Antibody Fv variants against a Pediococcus HTH deoR-type domain-containing protein

The target is an HTH deoR-type domain-containing protein from Pediococcus, modelled with this sequence: MTFKERQALRKQATIELNLGNIGEYEKLMRKAREANPDYETPLEKFWGSNNVKVVKRRKMVKELVEAGWDKKEIIERCGATDTTIRKDIRILKEIGTIKDKQEIS

The starting Fv, numbered sequentially along each of its heavy and light chains, is: VH: QITLKESGPTLVKPTQTLTLTCTFSGFSFTTAGIRISWIRQPPGKALEWLASIIYEVPDFNNPSLKSRLTVTKDTSKNQVVLTMTNMDPVDTATYYCARTYREGGRKSGFDVWGQGTLVTVSS VL: DIQMTQSPSSLSTSVGDRVTITCRASQGVRNKLAWYQQKPGKAPKLLIYAASTLQSGVASRFSGSGSGTDFTFTISSLQPEDVATYFCQQYDSLRLTFGQGTKLEIK

Co-folded model of the target and the binder:
Amino acid sequence: MTFKERQALRKQATIELNLGNIGEYEKLMRKAREANPDYETPLEKFWGSNNVKVVKRRKMVKELVEAGWDKKEIIERCGATDTTIRKDIRILKEIGTIKDKQEIS
Amino acid sequence: QITLKESGPTLVKPTQTLTLTCTFSGFSFTTAGIRISWIRQPPGKALEWLASIIYEVPDFNNPSLKSRLTVTKDTSKNQVVLTMTNMDPVDTATYYCARTYREGGRKSGFDVWGQGTLVTVSS
Amino acid sequence: DIQMTQSPSSLSTSVGDRVTITCRASQGVRNKLAWYQQKPGKAPKLLIYAASTLQSGVASRFSGSGSGTDFTFTISSLQPEDVATYFCQQYDSLRLTFGQGTKLEIK
């Protein structure tokens, strides 16, 4: 599979995601990944995941961290576990989506 | 000078939807750390938190009110709007909007309040 | 929800007296506790936040102490303008809760 063919798959996947076709999005992204395992999708690059539910939660976590919320508040707002939110914050710092020095109490 | 003011109807019939607007000045809702909240006080009773909103994310509300509450924002007008469905006489209260501000990430209480508006729910 | 219980529910005392009001949380709230003053027909006024930090512009006769579940609010020397209802509020949880209030009167 050529670079142009992989790029076409990723473009089609974005169209499917914008239409709300989550299953088809994930199928196309998996196919593009299998053809080039070193390629990092925009969602992976910014959010560390292609899973739509994880990305949605991490977008919320980013906004709340930047708004100065503490970890207890973020856990309550997201309805997730302490372990999950700590992992999200760690990953978002590692990939640079939130600042590594961002304090979260 | 930082100010908040509540506006809307003062008399509502049971089952109707209440819409209150909080108009604020002297600060930007887009400033990080700003939170606007709706709080009510029935005559002679304790204050009750209803809902809060920040610029960055959708509103969150008191689950004890069974999702009767929505807060929306209009940053171009410096307004937040409370919508409360299925009003009942027990909802008769003074309704306040109030803000908190996290200067340097420090949590604080409600440092600015509107004057409040009494909403009576009666046939 | 975190229940906030104040004591006493009302208090009558003299100008110049020391006033003490307590607030107990049903679970620990760290230092995320505020005290408000409310006069009849008026909005609440923030006096103290973070359990003991005096809000800017608030008279130094007001103070607060405590952490966790037990908190104390003090007026060192009661003034005539301090006639009001005082209440605590926790902001440790997003589900904010308020004490029922303490009505303060002058004899």

All structures and effects on binding described here are computed rather than measured.

The light L94H variant is predicted to leave the binder far less able to bind the target. In the starting design, this CDR-L3 leucine rests against target W69, E73, E76 and R77 and makes a backbone hydrogen bond to E76. The histidine design yields no reliable bound structure, so it is only an inference that a rigid, polar ring fits this site poorly. The starting design remains the parent sequence, the one on which the next swap is made.

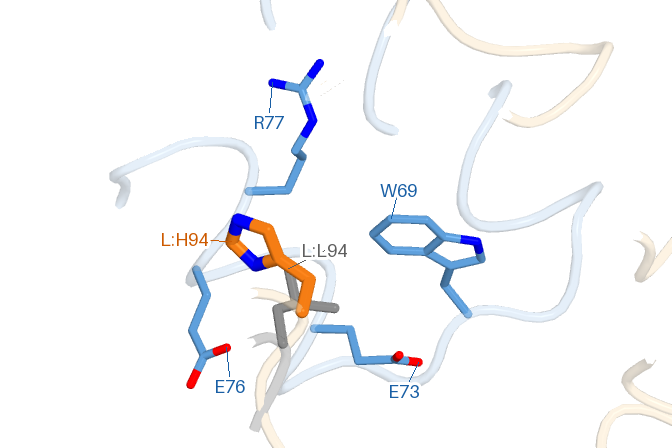
Light L94H beside target W69, E73, E76 and R77, with the old side chain in gray, the new one in orange and target residues in blue. Throughout, dashed lines are the polar contacts of just the one model drawn; the text follows the consensus of the predictions, so the two can differ.

The heavy P58L form of the binder is expected to grip the target less tightly, and the swap is dropped. The proline sits in CDR-H2 and makes a backbone hydrogen bond to target R77. The leucine cannot be placed with confidence, though a bulkier hydrophobic side chain might shift the stretch of backbone that makes this bond.

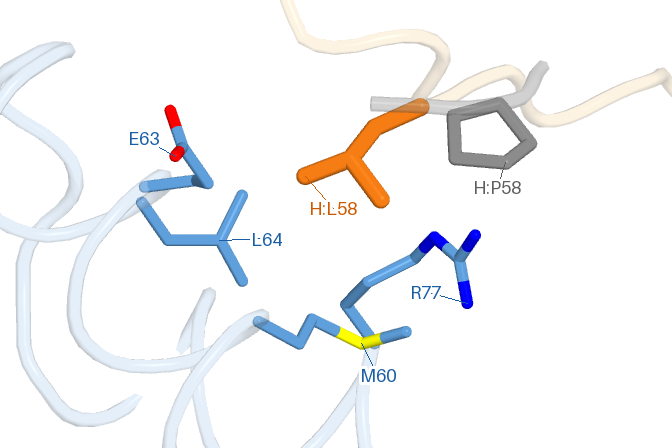
Heavy P58L with target M60, E63, L64 and R77.

In the light R30Y variant, predicted recognition of the target is far poorer than in the parent sequence. Light R30, in CDR-L1, forms a salt bridge with target D70. The tyrosine's contacts are uncertain, but a neutral ring cannot replace that charge pairing, which is a plausible reason for the loss. The arginine stays.

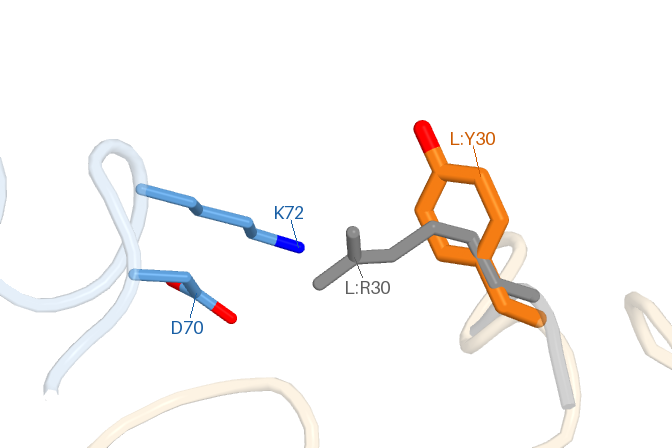
Light R30Y with target D70 and K72.

Introduced into the parent sequence, light S93R produces a large computed loss in binding and is not kept. The small CDR-L3 serine hydrogen-bonds to target E76. Arginine could in principle pair with that glutamate, yet no dependable model of the complex emerges. The long side chain may lack room, or its charge may come too near target K72.

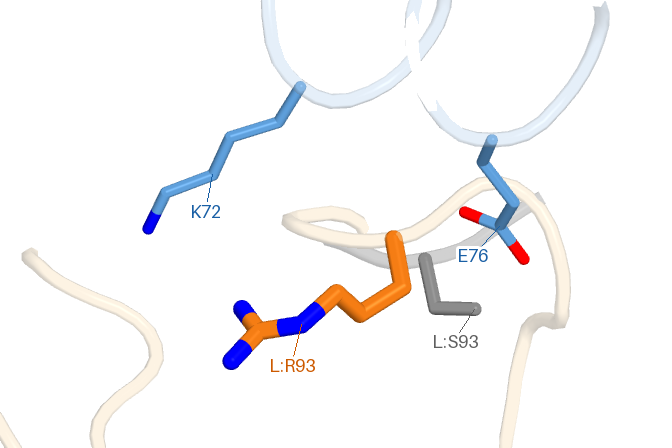
Light S93R with target K72 and E76.

With heavy K107Y, modelled binding comes out about equal to that of the parent sequence. This CDR-H3 lysine forms salt bridges with target D70 and E73 and lies against E73, whereas the tyrosine makes no lasting contact. Elsewhere, heavy E56 comes close to the like charge of target E63. The lysine's bridges apparently add little overall, but the swap offers no advantage and is set aside.

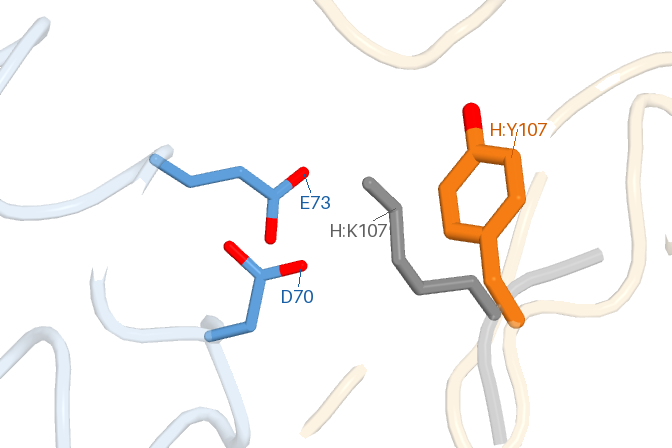
Heavy K107Y with target D70 and E73.

The heavy F60R variant is predicted to be much less able to bind the target. The CDR-H2 phenylalanine lies against target W69 and R77, both good partners for an aromatic ring. The arginine design has no trustworthy bound arrangement. A likely cause is that it trades nonpolar packing for a positive charge beside target R77, and the parent sequence keeps the phenylalanine.

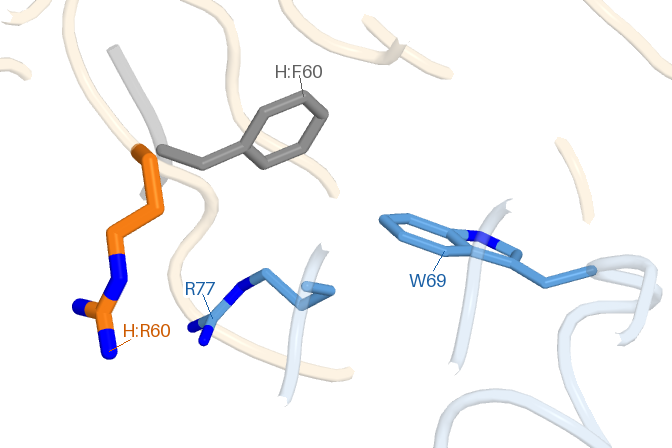
Heavy F60R with target W69 and R77.

The heavy D59P form is modelled as gripping the target more tightly. Aspartate and proline alike only graze target R77, so direct contacts do not explain the gain. Proline restricts the backbone and may steady CDR-H2 between heavy P58 and F60, which both touch the target. This design becomes the parent sequence.

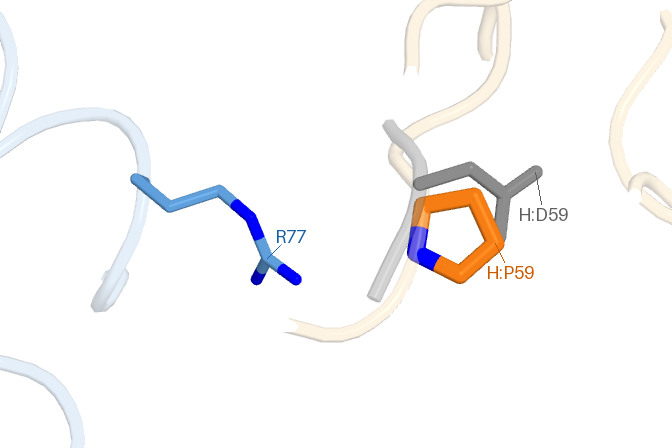
Heavy D59P with target R77.

In the heavy P58I variant, computed recognition of the target is far poorer than in the new parent sequence. The backbone hydrogen bond to target R77 is again at stake, and the isoleucine's position is unresolved. Together with the leucine result, this suggests that branched hydrophobic side chains suit this part of the loop badly. The swap is discarded.

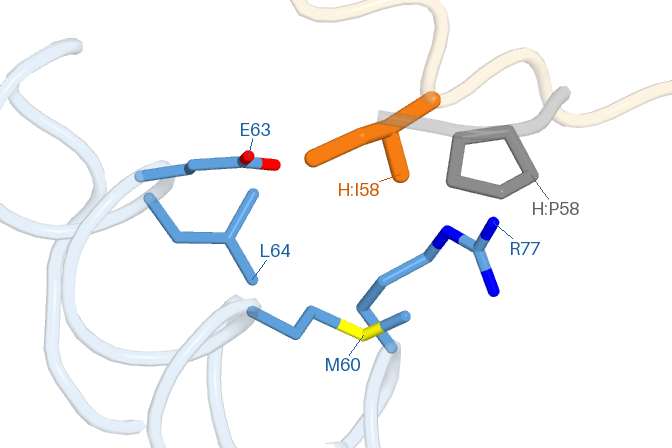
Heavy P58I with target M60, E63, L64 and R77.

Introduced into the parent sequence, heavy F60M produces essentially no net change in predicted binding. Methionine covers target W69 and R77 as phenylalanine does. Set beside the arginine result, this implies that the position needs a sizeable nonpolar side chain, which does not have to be aromatic. The phenylalanine is retained.

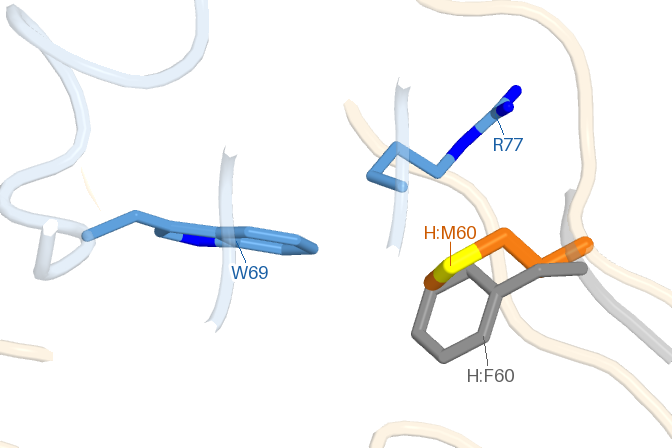
Heavy F60M with target W69 and R77.

With heavy E56R, computed binding comes out stronger than for the parent sequence. Both residues at this CDR-H2 position rest against target E63, so the swap removes a negative charge from beside another one. The arginine forms no salt bridge there, which points to relief of repulsion as the benefit. The gain comes even though heavy K107 loses its bridges to target D70 and E73, and the swap is carried forward with heavy D59P.

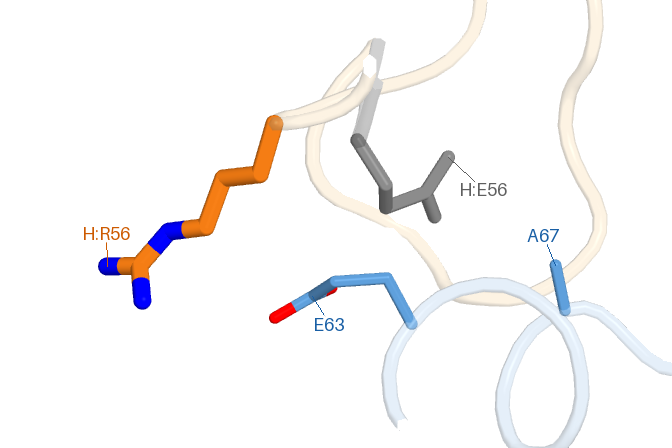
Heavy E56R with target E63 and A67.

The heavy R35E variant is expected to leave the binder better able to bind the target. This CDR-H1 arginine has a salt bridge to target E73 in the starting design, but in the current parent sequence it only leans on target W69. Glutamate scarcely reaches W69, while heavy R102 regains the packing against that tryptophan that it has at the start. Removing a long, positive neighbour may let heavy R102 settle there. The swap joins the parent sequence.

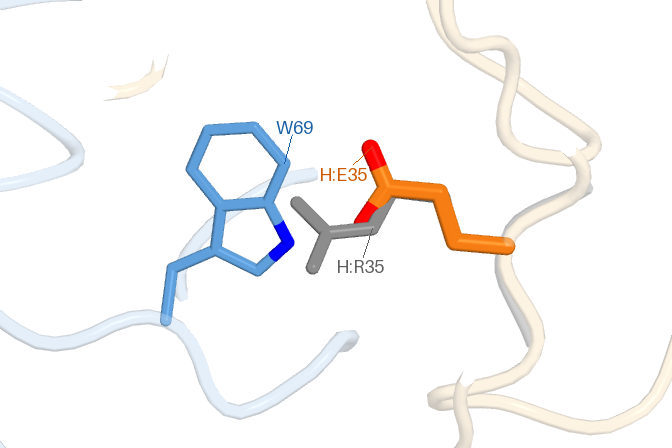
Heavy R35E with target W69.

The heavy R102S form is predicted to grip the target far less tightly and is not adopted. From CDR-H3, the arginine hydrogen-bonds to the backbone of target G68, lies across G68 and W69, and forms a salt bridge with E73. Serine merely brushes target A67 and G68. Heavy K107 picks up packing against target W69 and a bridge to E73, and light K32 gains a bridge to target D70, but these evidently do not make up for the arginine.

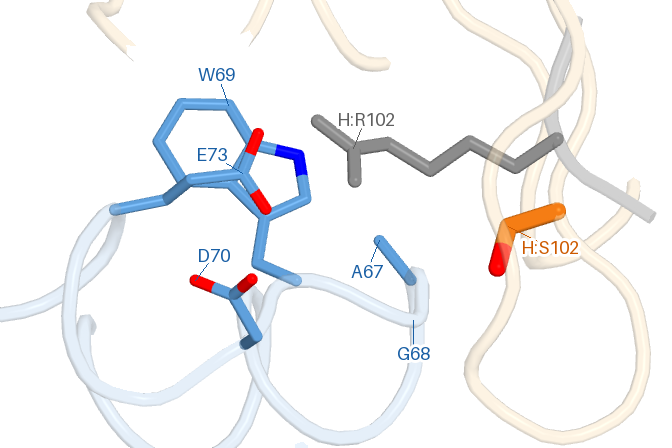
Heavy R102S with target A67, G68, W69, D70 and E73.

In the heavy R56S variant, modelled recognition of the target is about equal to that of the parent sequence. Serine touches target E63, as arginine does. Since a small neutral residue serves about as well as a positive one, the earlier gain at this position probably comes from losing the glutamate. The parent sequence keeps heavy R56.

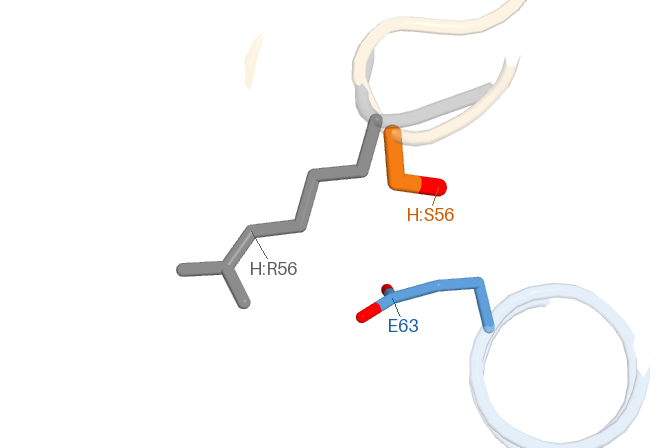
Heavy R56S with target E63.

Introduced into the parent sequence, light L94V produces little net change in computed binding. Valine keeps the packing against target W69 and E76 and the backbone hydrogen bond to E76, but no longer reaches E73 or R77. Heavy I54 also loses contact with target W69, heavy V57 with target L64, and heavy R102 its hydrogen bond to target G68. The contrast with histidine suggests that aliphatic character matters more here than full reach. The leucine stays.

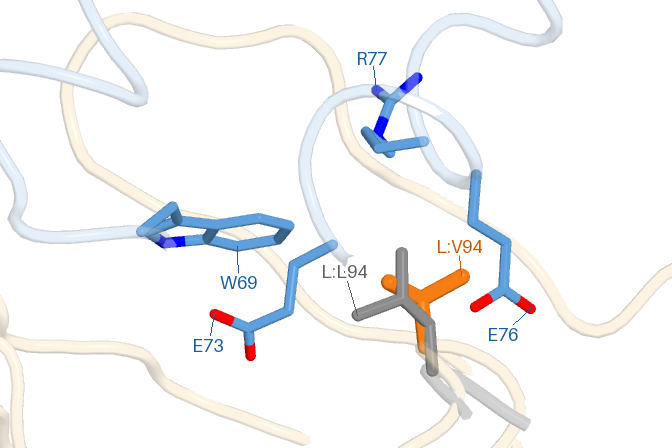
Light L94V with target W69, E73, E76 and R77.

With light K32A, predicted binding comes out roughly level with the parent sequence. The CDR-L1 lysine has only a glancing contact with target D70, and alanine has no persistent contact at all. Unlike light R30, this lysine seems to contribute little despite being near the same aspartate. The swap is not carried forward.

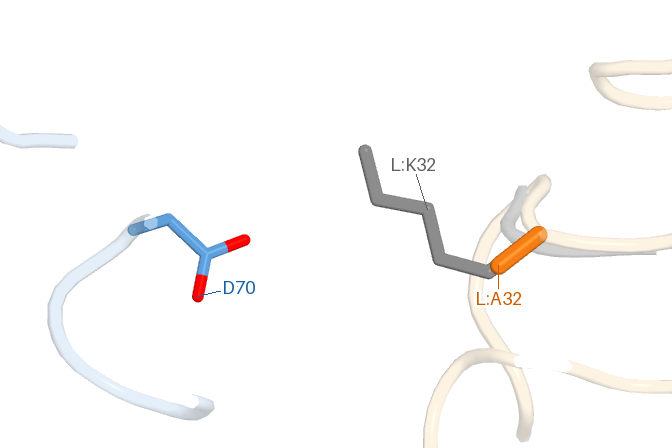
Light K32A with target D70.

The heavy P58E variant is expected to leave the binder about as able to bind the target as before. Glutamate preserves the backbone hydrogen bond to target R77, although heavy V57 loses its contact with target L64. Proline is thus not essential, at least in this parent sequence, which stays unchanged. The earlier losses may owe more to the shape and hydrophobicity of leucine and isoleucine than to removal of the ring.

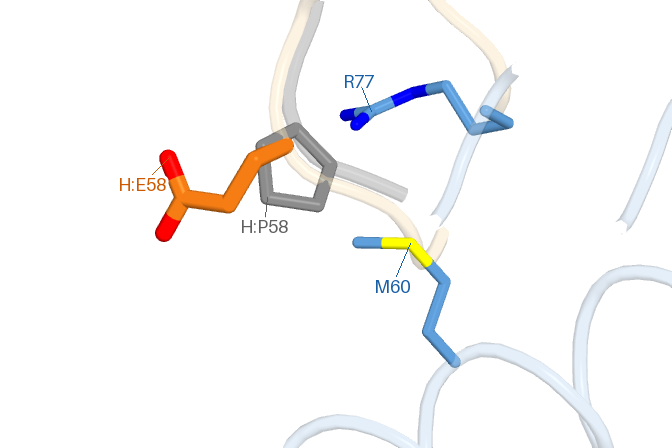
Heavy P58E with target M60 and R77.

The heavy A32K form is computed to grip the target about as tightly as the parent sequence. The CDR-H1 alanine hardly meets target E66, whereas lysine lies against it and forms salt bridges with both E63 and E66. The added contacts bring no clear gain, perhaps because ordering a flexible side chain and stripping water from the charges offsets the attraction. The alanine is kept.

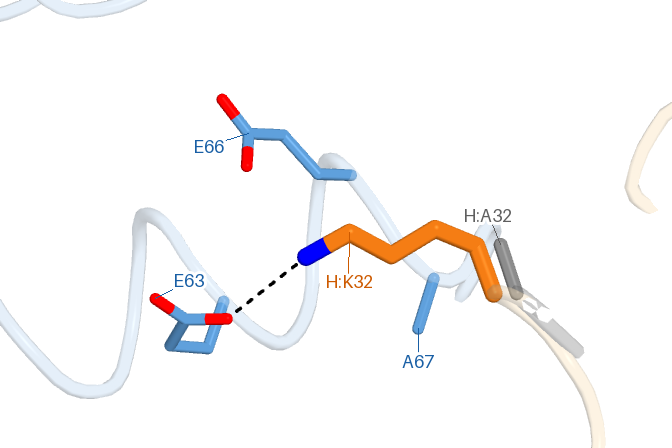
Heavy A32K with target E63, E66 and A67.

In the heavy S28L variant, predicted recognition of the target is about the same as in the parent sequence. Neither serine nor leucine at this CDR-H1 position keeps up any contact with the target, so the extra hydrophobic surface presumably has nothing to cover. The swap is left out.

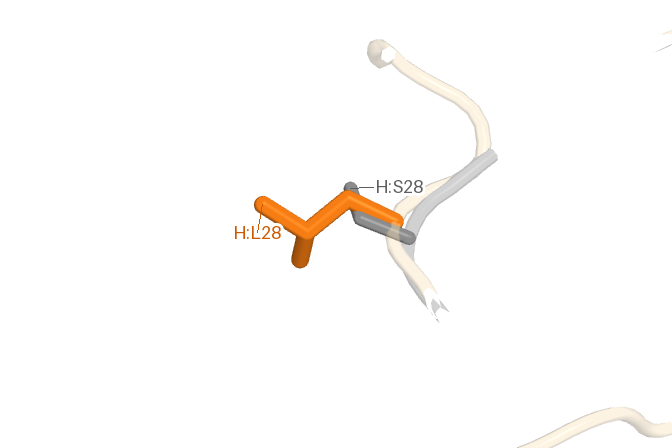
Heavy S28L, with no target residue close enough to be drawn.

The best design overall carries heavy R35E, E56R and D59P. It is predicted to bind far better than the starting design, and its interface is modelled with confidence. Its sequence is: VH: QITLKESGPTLVKPTQTLTLTCTFSGFSFTTAGIEISWIRQPPGKALEWLASIIYRVPPFNNPSLKSRLTVTKDTSKNQVVLTMTNMDPVDTATYYCARTYREGGRKSGFDVWGQGTLVTVSS VL: DIQMTQSPSSLSTSVGDRVTITCRASQGVRNKLAWYQQKPGKAPKLLIYAASTLQSGVASRFSGSGSGTDFTFTISSLQPEDVATYFCQQYDSLRLTFGQGTKLEIK

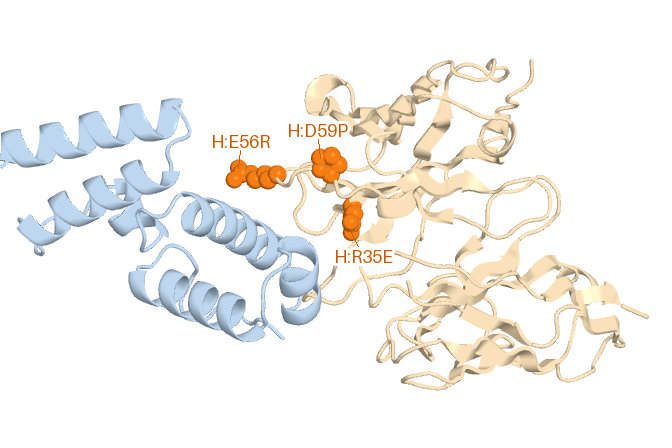
The whole final complex, with the target in pale blue, the binder in pale orange and the side chains that differ from the start as orange spheres.

The predictions favor a binder that holds the target's G68 to D70 loop and the helices on either side. They call for arginine at heavy 102, against target G68, W69 and E73, and arginine at light 30, paired with target D70. In CDR-L3 they favor a small hydrogen-bonding residue at light 93 for target E76, and an aliphatic leucine or valine at light 94. Near target R77, heavy 60 does well as phenylalanine or methionine, and heavy 58 as proline or glutamate, both of which keep the backbone hydrogen bond. Heavy I54 on target W69, heavy V57 on target M60, E63 and L64, and light D92 paired with target K72 also belong to the interface, though no swap tests them.

Around this core, the predictions prefer proline to aspartate at heavy 59, glutamate to arginine at heavy 35, and a neutral or positive residue at heavy 56. They argue against an acid at heavy 56 facing target E63, branched hydrophobic residues at heavy 58, arginine at heavy 60 or light 93, histidine at light 94, and giving up the arginines at heavy 102 and light 30. Salt bridges alone are a poor guide for this target, since removing those of heavy K107 or adding new ones at heavy 32 leaves predicted binding about the same.